# Mutations in a minibinder against a DUF1826 domain-containing protein

The target was a DUF1826 domain-containing protein from Acidisoma cellulosilyticum.

Target sequence: MPSVLDRIHSSDTGLAIWRRFTRLNLLVSASTLLTRPPFTLTIADAPEMAARRLCHDLLLFHWALYADFRRLATRFSTLAASPVVRMRLEHVTDDSCGKFHVDAVGLRLLCTYVGPGTEWVDPGGKIRRMTTMEVAVFKGSAFPGAGPRVLHRSPPLSTGTLVGQSRLVLCIDAVP

Starting binder sequence: MVTIIAYIDSDGRPKLKVTYDGYEWIFEITKPVTVTITSNGRLRIRLSPDRSLDIKLRGVELD

All structures and binding outcomes described here were predicted by computation, and none was measured in a laboratory.

## R51Q and L53Y

The first candidate changed strand 6 of the binder, where R51 formed a salt bridge with target D57 and lay against target I43, and L53 rested on target L41. It came out far behind the starting design in the prediction, so the start remained the incumbent, the best design so far. No reliable binding position emerged. Loss of the charge pair or crowding by the larger tyrosine could have been responsible.

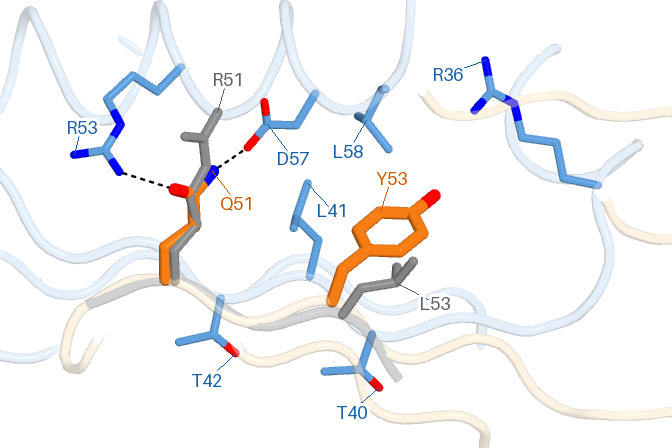
R51Q and L53Y are shown with old side chains in gray, new ones in orange and target residues, including L41 and D57, in blue. In every panel, a dashed line is a polar contact in that particular model; the text counts only contacts that most of the models share.

## W25R and D50A

Binder W25, on strand 3, grazed target R36, P37, D57 and L58, while loop residue D50 touched target A44 and shared a backbone hydrogen bond with it. By the score, this candidate was far inferior to the incumbent. It could not be placed on the target with confidence. Since alanine can still make a backbone bond, the likelier cause was the exchange of an aromatic ring for a positive charge near target R36.

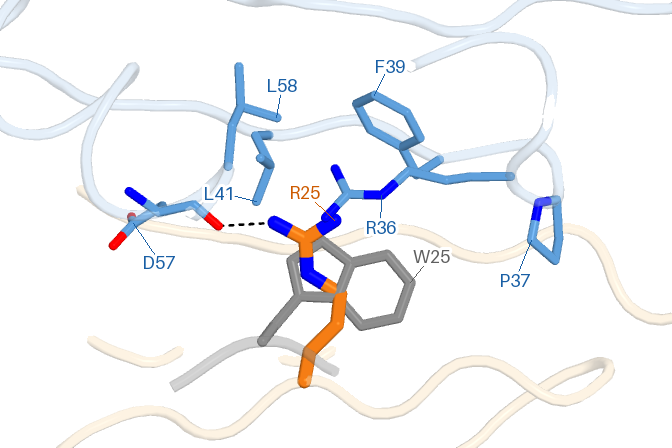
W25R is shown with target R36, P37, F39, L41, D57 and L58.

## D50N and D54L

Binder D50 and strand 6 residue D54 lay against target A44 and T40, respectively, each bonded to its partner through the backbone. The candidate came out about level in the prediction and was not kept. Both backbone bonds survived, although L54 no longer packed against T40. Elsewhere, binder W25 gained contact with target P37, and binder R42 formed a salt bridge with target D94. Backbone pairing depends little on side-chain identity, which may explain the tolerance.

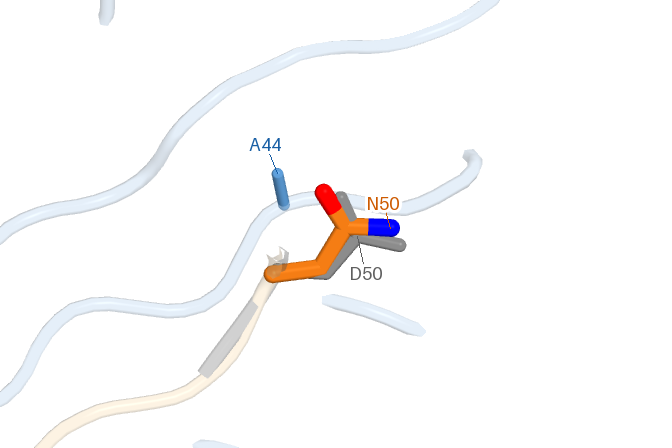
D50N is shown beside target A44.

## R42W

On binder strand 5, R42 made only glancing contact with target P38, F39 and T40. The tryptophan candidate came out ahead in the prediction and became the incumbent. W42 settled against target P38 and F39. Its broad ring probably suited the nonpolar proline and phenylalanine better than a flexible, charged arginine did.

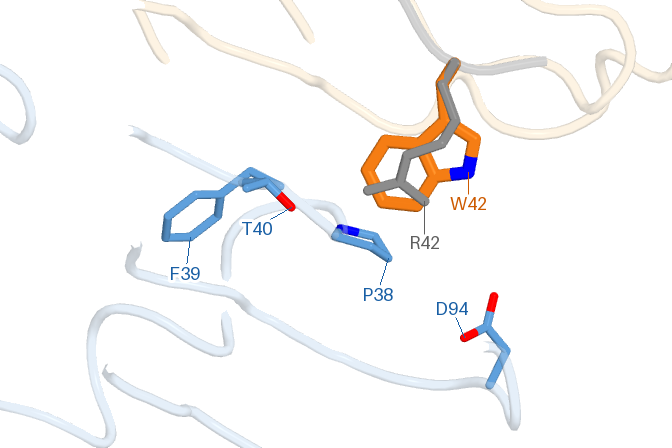
R42W is shown with target P38, F39, T40 and D94.

## F27Y, R51K and L53I

Binder F27, on strand 3, touched target L41 and D57, and binder L53 also met L41. Binder R51 contacted target I43 and paired with D57, close to the like charge of target R53. The combination was inferior by the score and was discarded. Y27 kept D57 but lost L41, K51 kept the salt bridge but lost I43, and I53 reached both F39 and L41. Binder D50 gained a salt bridge with target R53 but also approached the negative target D45. Reduced nonpolar packing at positions 27 and 51 may have outweighed the gains.

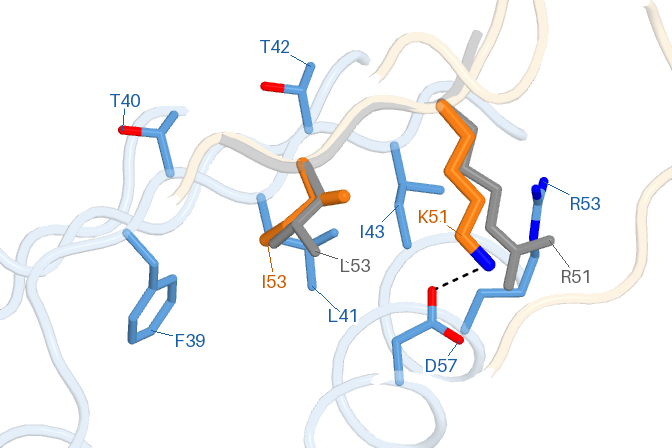
R51K and L53I are shown with target residues including F39, L41, I43, R53 and D57.

## Y23V and L53I

Binder Y23, on strand 3, hydrogen-bonded to target T35 and lay across T35, R36 and P37, while binder L53 contacted target L41. This pair proved superior by the score, and both mutations were carried forward. V23 retained R36 and P37 but gave up T35, I53 added target F39, and binder I55 lost its contact with P37. The hydrogen bonds to T35 thus appeared dispensable. Valine and isoleucine both favor strands and may have steadied the binder's sheet, although their contributions were not separated.

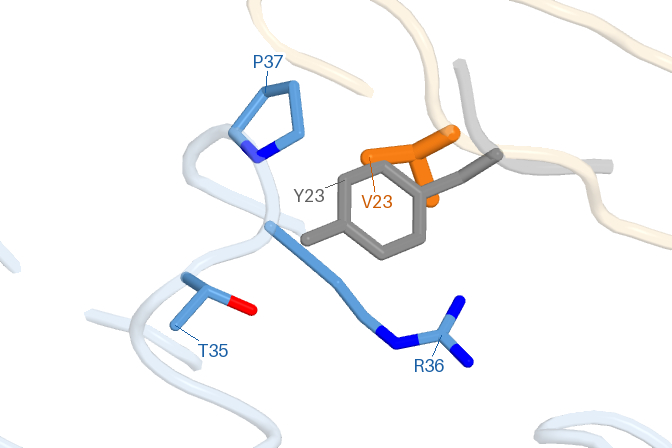
Y23V is shown with target T35, R36 and P37.

## P14Q, V33P and D50N

Binder P14, on strand 2, and V33, in a loop, had no persistent target contact, whereas D50 paired with target A44. In the prediction the candidate came out ahead, and it replaced the incumbent. N50 made the same contacts as D50, and Q14 and P33 stayed off the interface, so the contacts did not explain the gain. Removing a proline from a strand might have helped the fold.

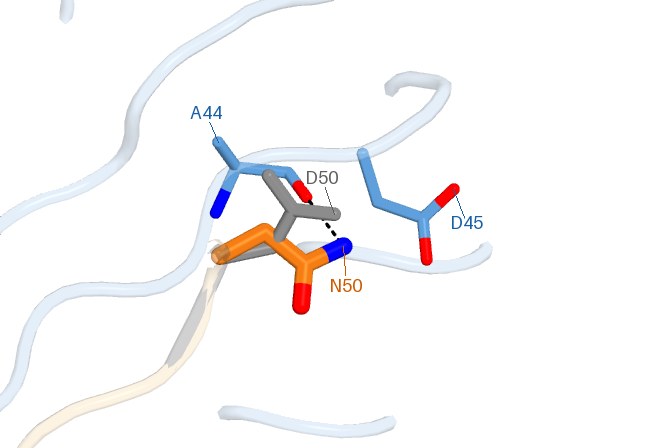
D50N is shown with target A44 and D45.

## V35I

Binder V35 sat on strand 4 without a lasting contact to the target. The score barely distinguished this candidate from the incumbent, which stayed. I35 also lay off the interface, where an extra methylene group presumably mattered little.

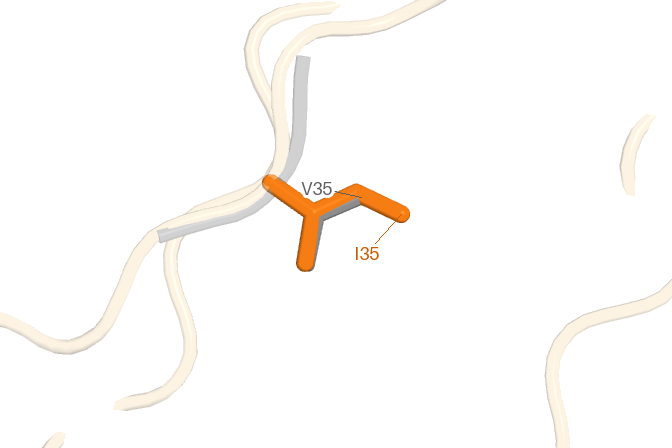
V35I is shown with no target residue near enough to draw.

## W42G

Binder W42 rested on target P38 and F39. Replacing it with glycine put the candidate behind in the prediction, and tryptophan was retained. G42 had no stable target contact, and a new salt bridge between binder K56 and target D94 did not compensate. Together with R42W, this suggested that covering P38 and F39 contributed to predicted binding, although glycine may also have loosened the strand.

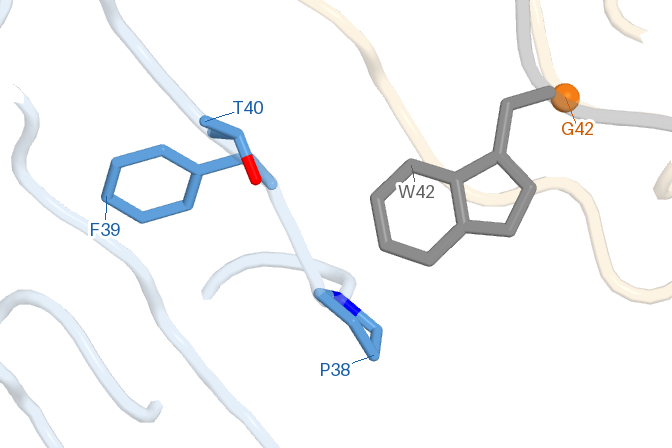
W42G is shown with target P38, F39 and T40.

## S52D

On binder strand 6, S52 shared a backbone hydrogen bond with target T42. The aspartate candidate was roughly equal by the score and was not adopted. D52 made the same bond, consistent with a position that worked mainly through its backbone.

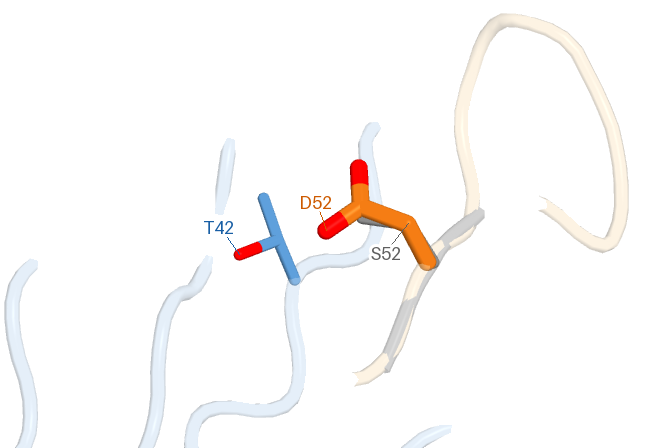
S52D is shown beside target T42.

## V23D, N50F and S52I

Binder V23 touched target R36 and P37, while N50 and S52 paired with the backbone of target A44 and T42. The candidate came out behind in the prediction and was dropped. All those contacts persisted, and D23 added a salt bridge with R36. Binder W25 also gained contact with target D57, and binder R51 with target I43. The contacts therefore left the decline unexplained; aspartate's poor fit to strands or an exposed phenylalanine in the loop might have contributed.

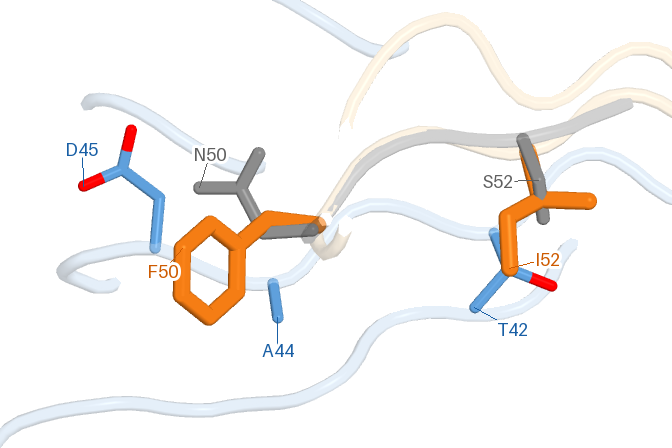
N50F and S52I are shown with target T42, A44 and D45.

## W42V, R51D and D54R

In the incumbent, W42 covered target P38 and F39, R51 formed a salt bridge with target D57, and D54 bonded to the backbone of target T40. This candidate was far inferior by the score, and its placement on the target was uncertain. Aspartate at position 51 would be expected to repel D57, and valine would cover less surface than tryptophan, but no single mutation could be blamed.

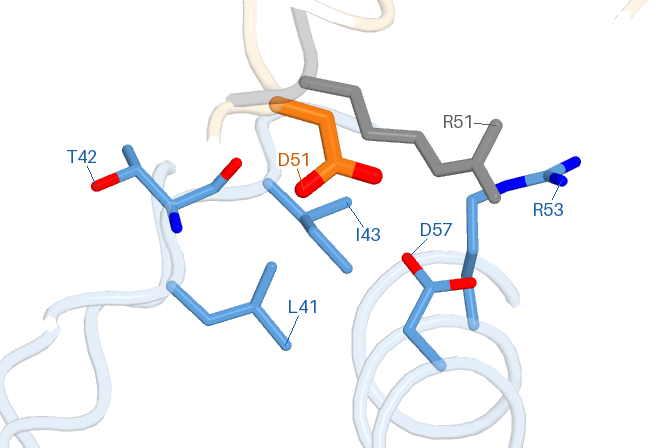
R51D, with the candidate overlaid on the incumbent's pose, is shown near target I43, R53 and D57.

## Y20R and E24Q

Binder Y20, on strand 2, lay against target P37, and E24, on strand 3, brushed target R36 and L59. The prediction put the candidate behind, leaving the incumbent unchanged. R20 still touched P37, and Q24 gained a hydrogen bond to R36 involving the backbone. Arginine was plausibly a poorer partner for proline than an aromatic ring, and both mutations made the binder more positive near target R36.

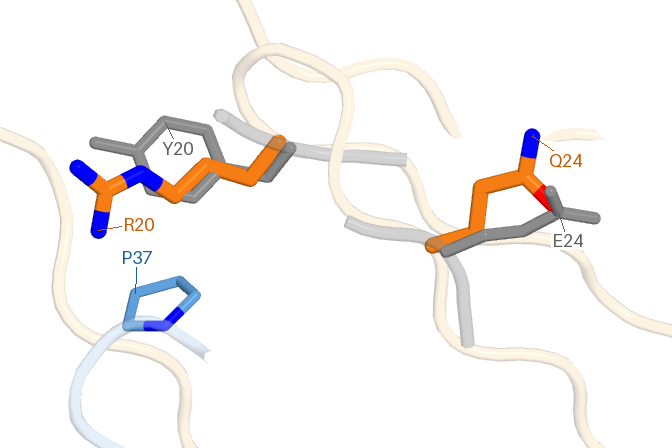
E24Q and Y20R are shown with target P37.

## L47F and D63N

Neither L47, on binder strand 5, nor D63, at the binder's C terminus, touched the target consistently. The candidate was superior by the score and became the incumbent. F47 and N63 also stayed off the interface, but binder R51 regained contact with target I43. A small adjustment of the sheet could have repositioned R51, although direct contacts gave no explanation.

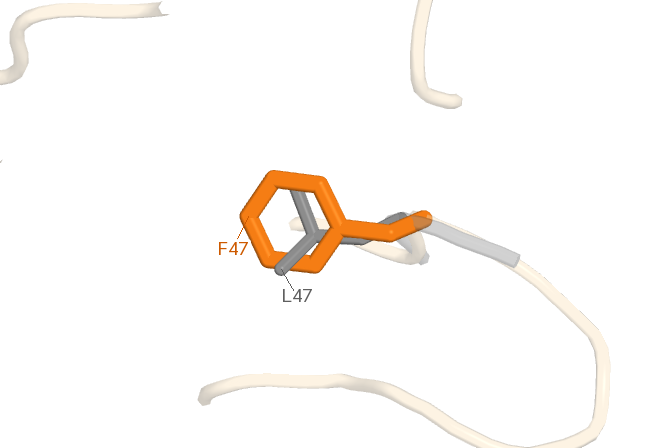
L47F is shown with no target residue within drawing distance.

## D21T and F27E

Binder loop residue D21 only skimmed target P37, while F27 lay against target D57. This pair came out far behind in the prediction and was rejected. No dependable arrangement of the complex was obtained. The likelier culprit was F27E, which removed an aromatic surface and would have put a negative charge beside D57.

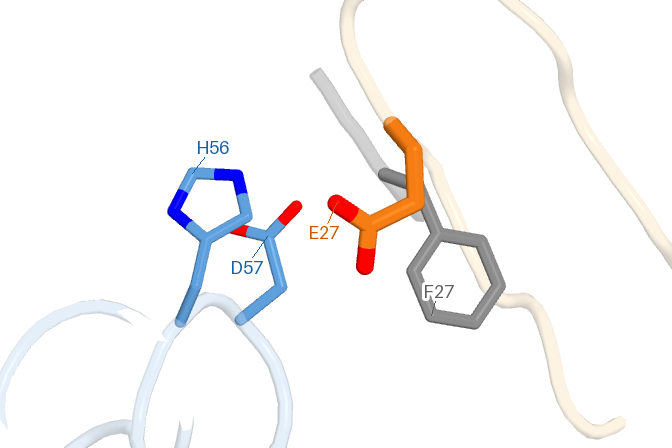
F27E is shown with target H56 and D57.

## R51H and S52H

Binder R51 lay along target I43 and R53 and formed its salt bridge with D57, while S52 paired with target T42. By the score, the double histidine candidate was inferior, and the incumbent stood. H51 kept the packing but made a hydrogen bond to D57 in place of the salt bridge. H52 kept the backbone bond and added packing against T42. Histidine is mostly uncharged at neutral pH, so the lost charge pairing was a plausible cause.

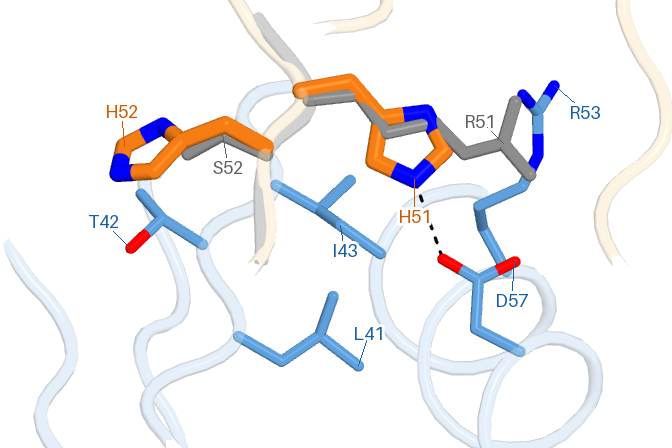
R51H and S52H are shown with target L41, T42, I43, R53 and D57.

## K56G

Binder loop residue K56 leaned on target P38 and shared a backbone hydrogen bond with it. The glycine candidate came out behind in the prediction and was not kept. G56 preserved the bond but lost the packing. Lysine's long aliphatic stem probably helped cover the proline, and glycine may also have made the loop too flexible.

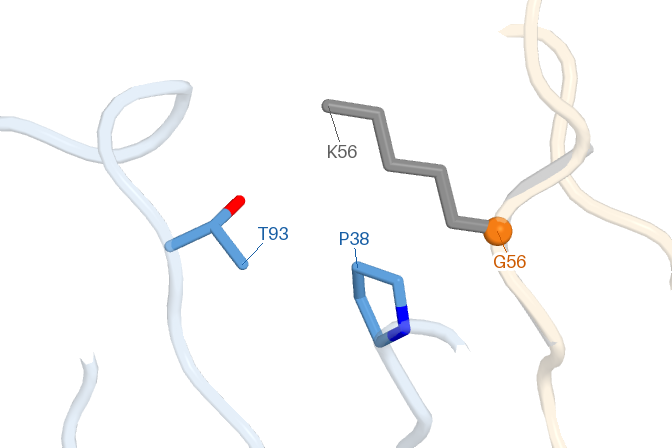
K56G is shown with target P38 and T93.

## S10Q

Binder S10 occupied a loop with no regular target contact. The candidate finished about even with the incumbent in the prediction and did not replace it. Q10 likewise found no partner on the target, which probably explained the neutral result.

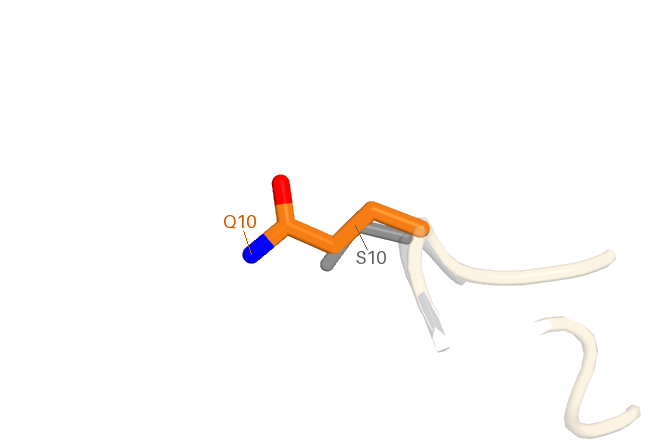
S10Q is shown with no target residue close enough to appear.

## The final design and what the predictions favored

The best design carried P14Q, Y23V, V33P, R42W, L47F, D50N, L53I and D63N. It came out far ahead of the start in the prediction, and its interface was modelled with confidence.

Final binder sequence: MVTIIAYIDSDGRQKLKVTYDGVEWIFEITKPPTVTITSNGWLRIRFSPNRSIDIKLRGVELN

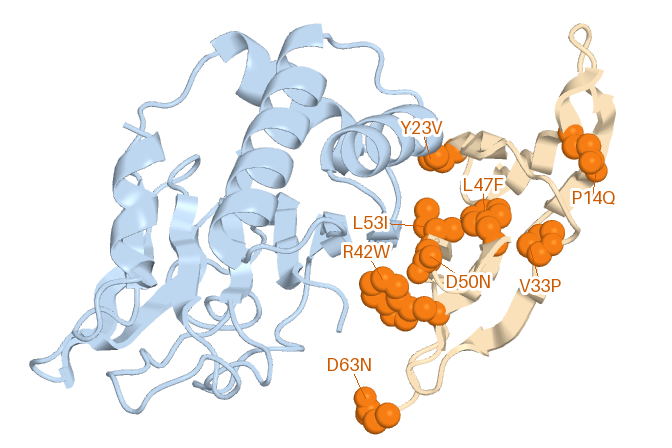
The final complex is shown with the target in pale blue, the binder in pale orange and side chains that differ from the start as orange spheres.

The predictions favored a binder that paired edge to edge with the target's strand, with binder positions 50, 52, 54 and 56 bonding to the backbone of target A44, T42, T40 and P38. The first three tolerated some side-chain changes, whereas position 56 did better with lysine than with glycine. Between them, the best design placed a branched nonpolar residue, I53, on target L41, and a long positive one, R51, across target I43 to D57. Every candidate that replaced R51 fell behind, although each carried other mutations.

The target's R36 to F39 stretch favored nonpolar cover. The clearest evidence was for tryptophan at binder position 42, over P38 and F39. Binder Y20, V23 and W25 completed that cover, and aromatic F27 lay against target D57. The predictions argued against glycine at positions 42 and 56 and, on evidence from combined mutations only, against charged residues at 20, 23, 25 and 27, tyrosine at 53, and loss of arginine at 51.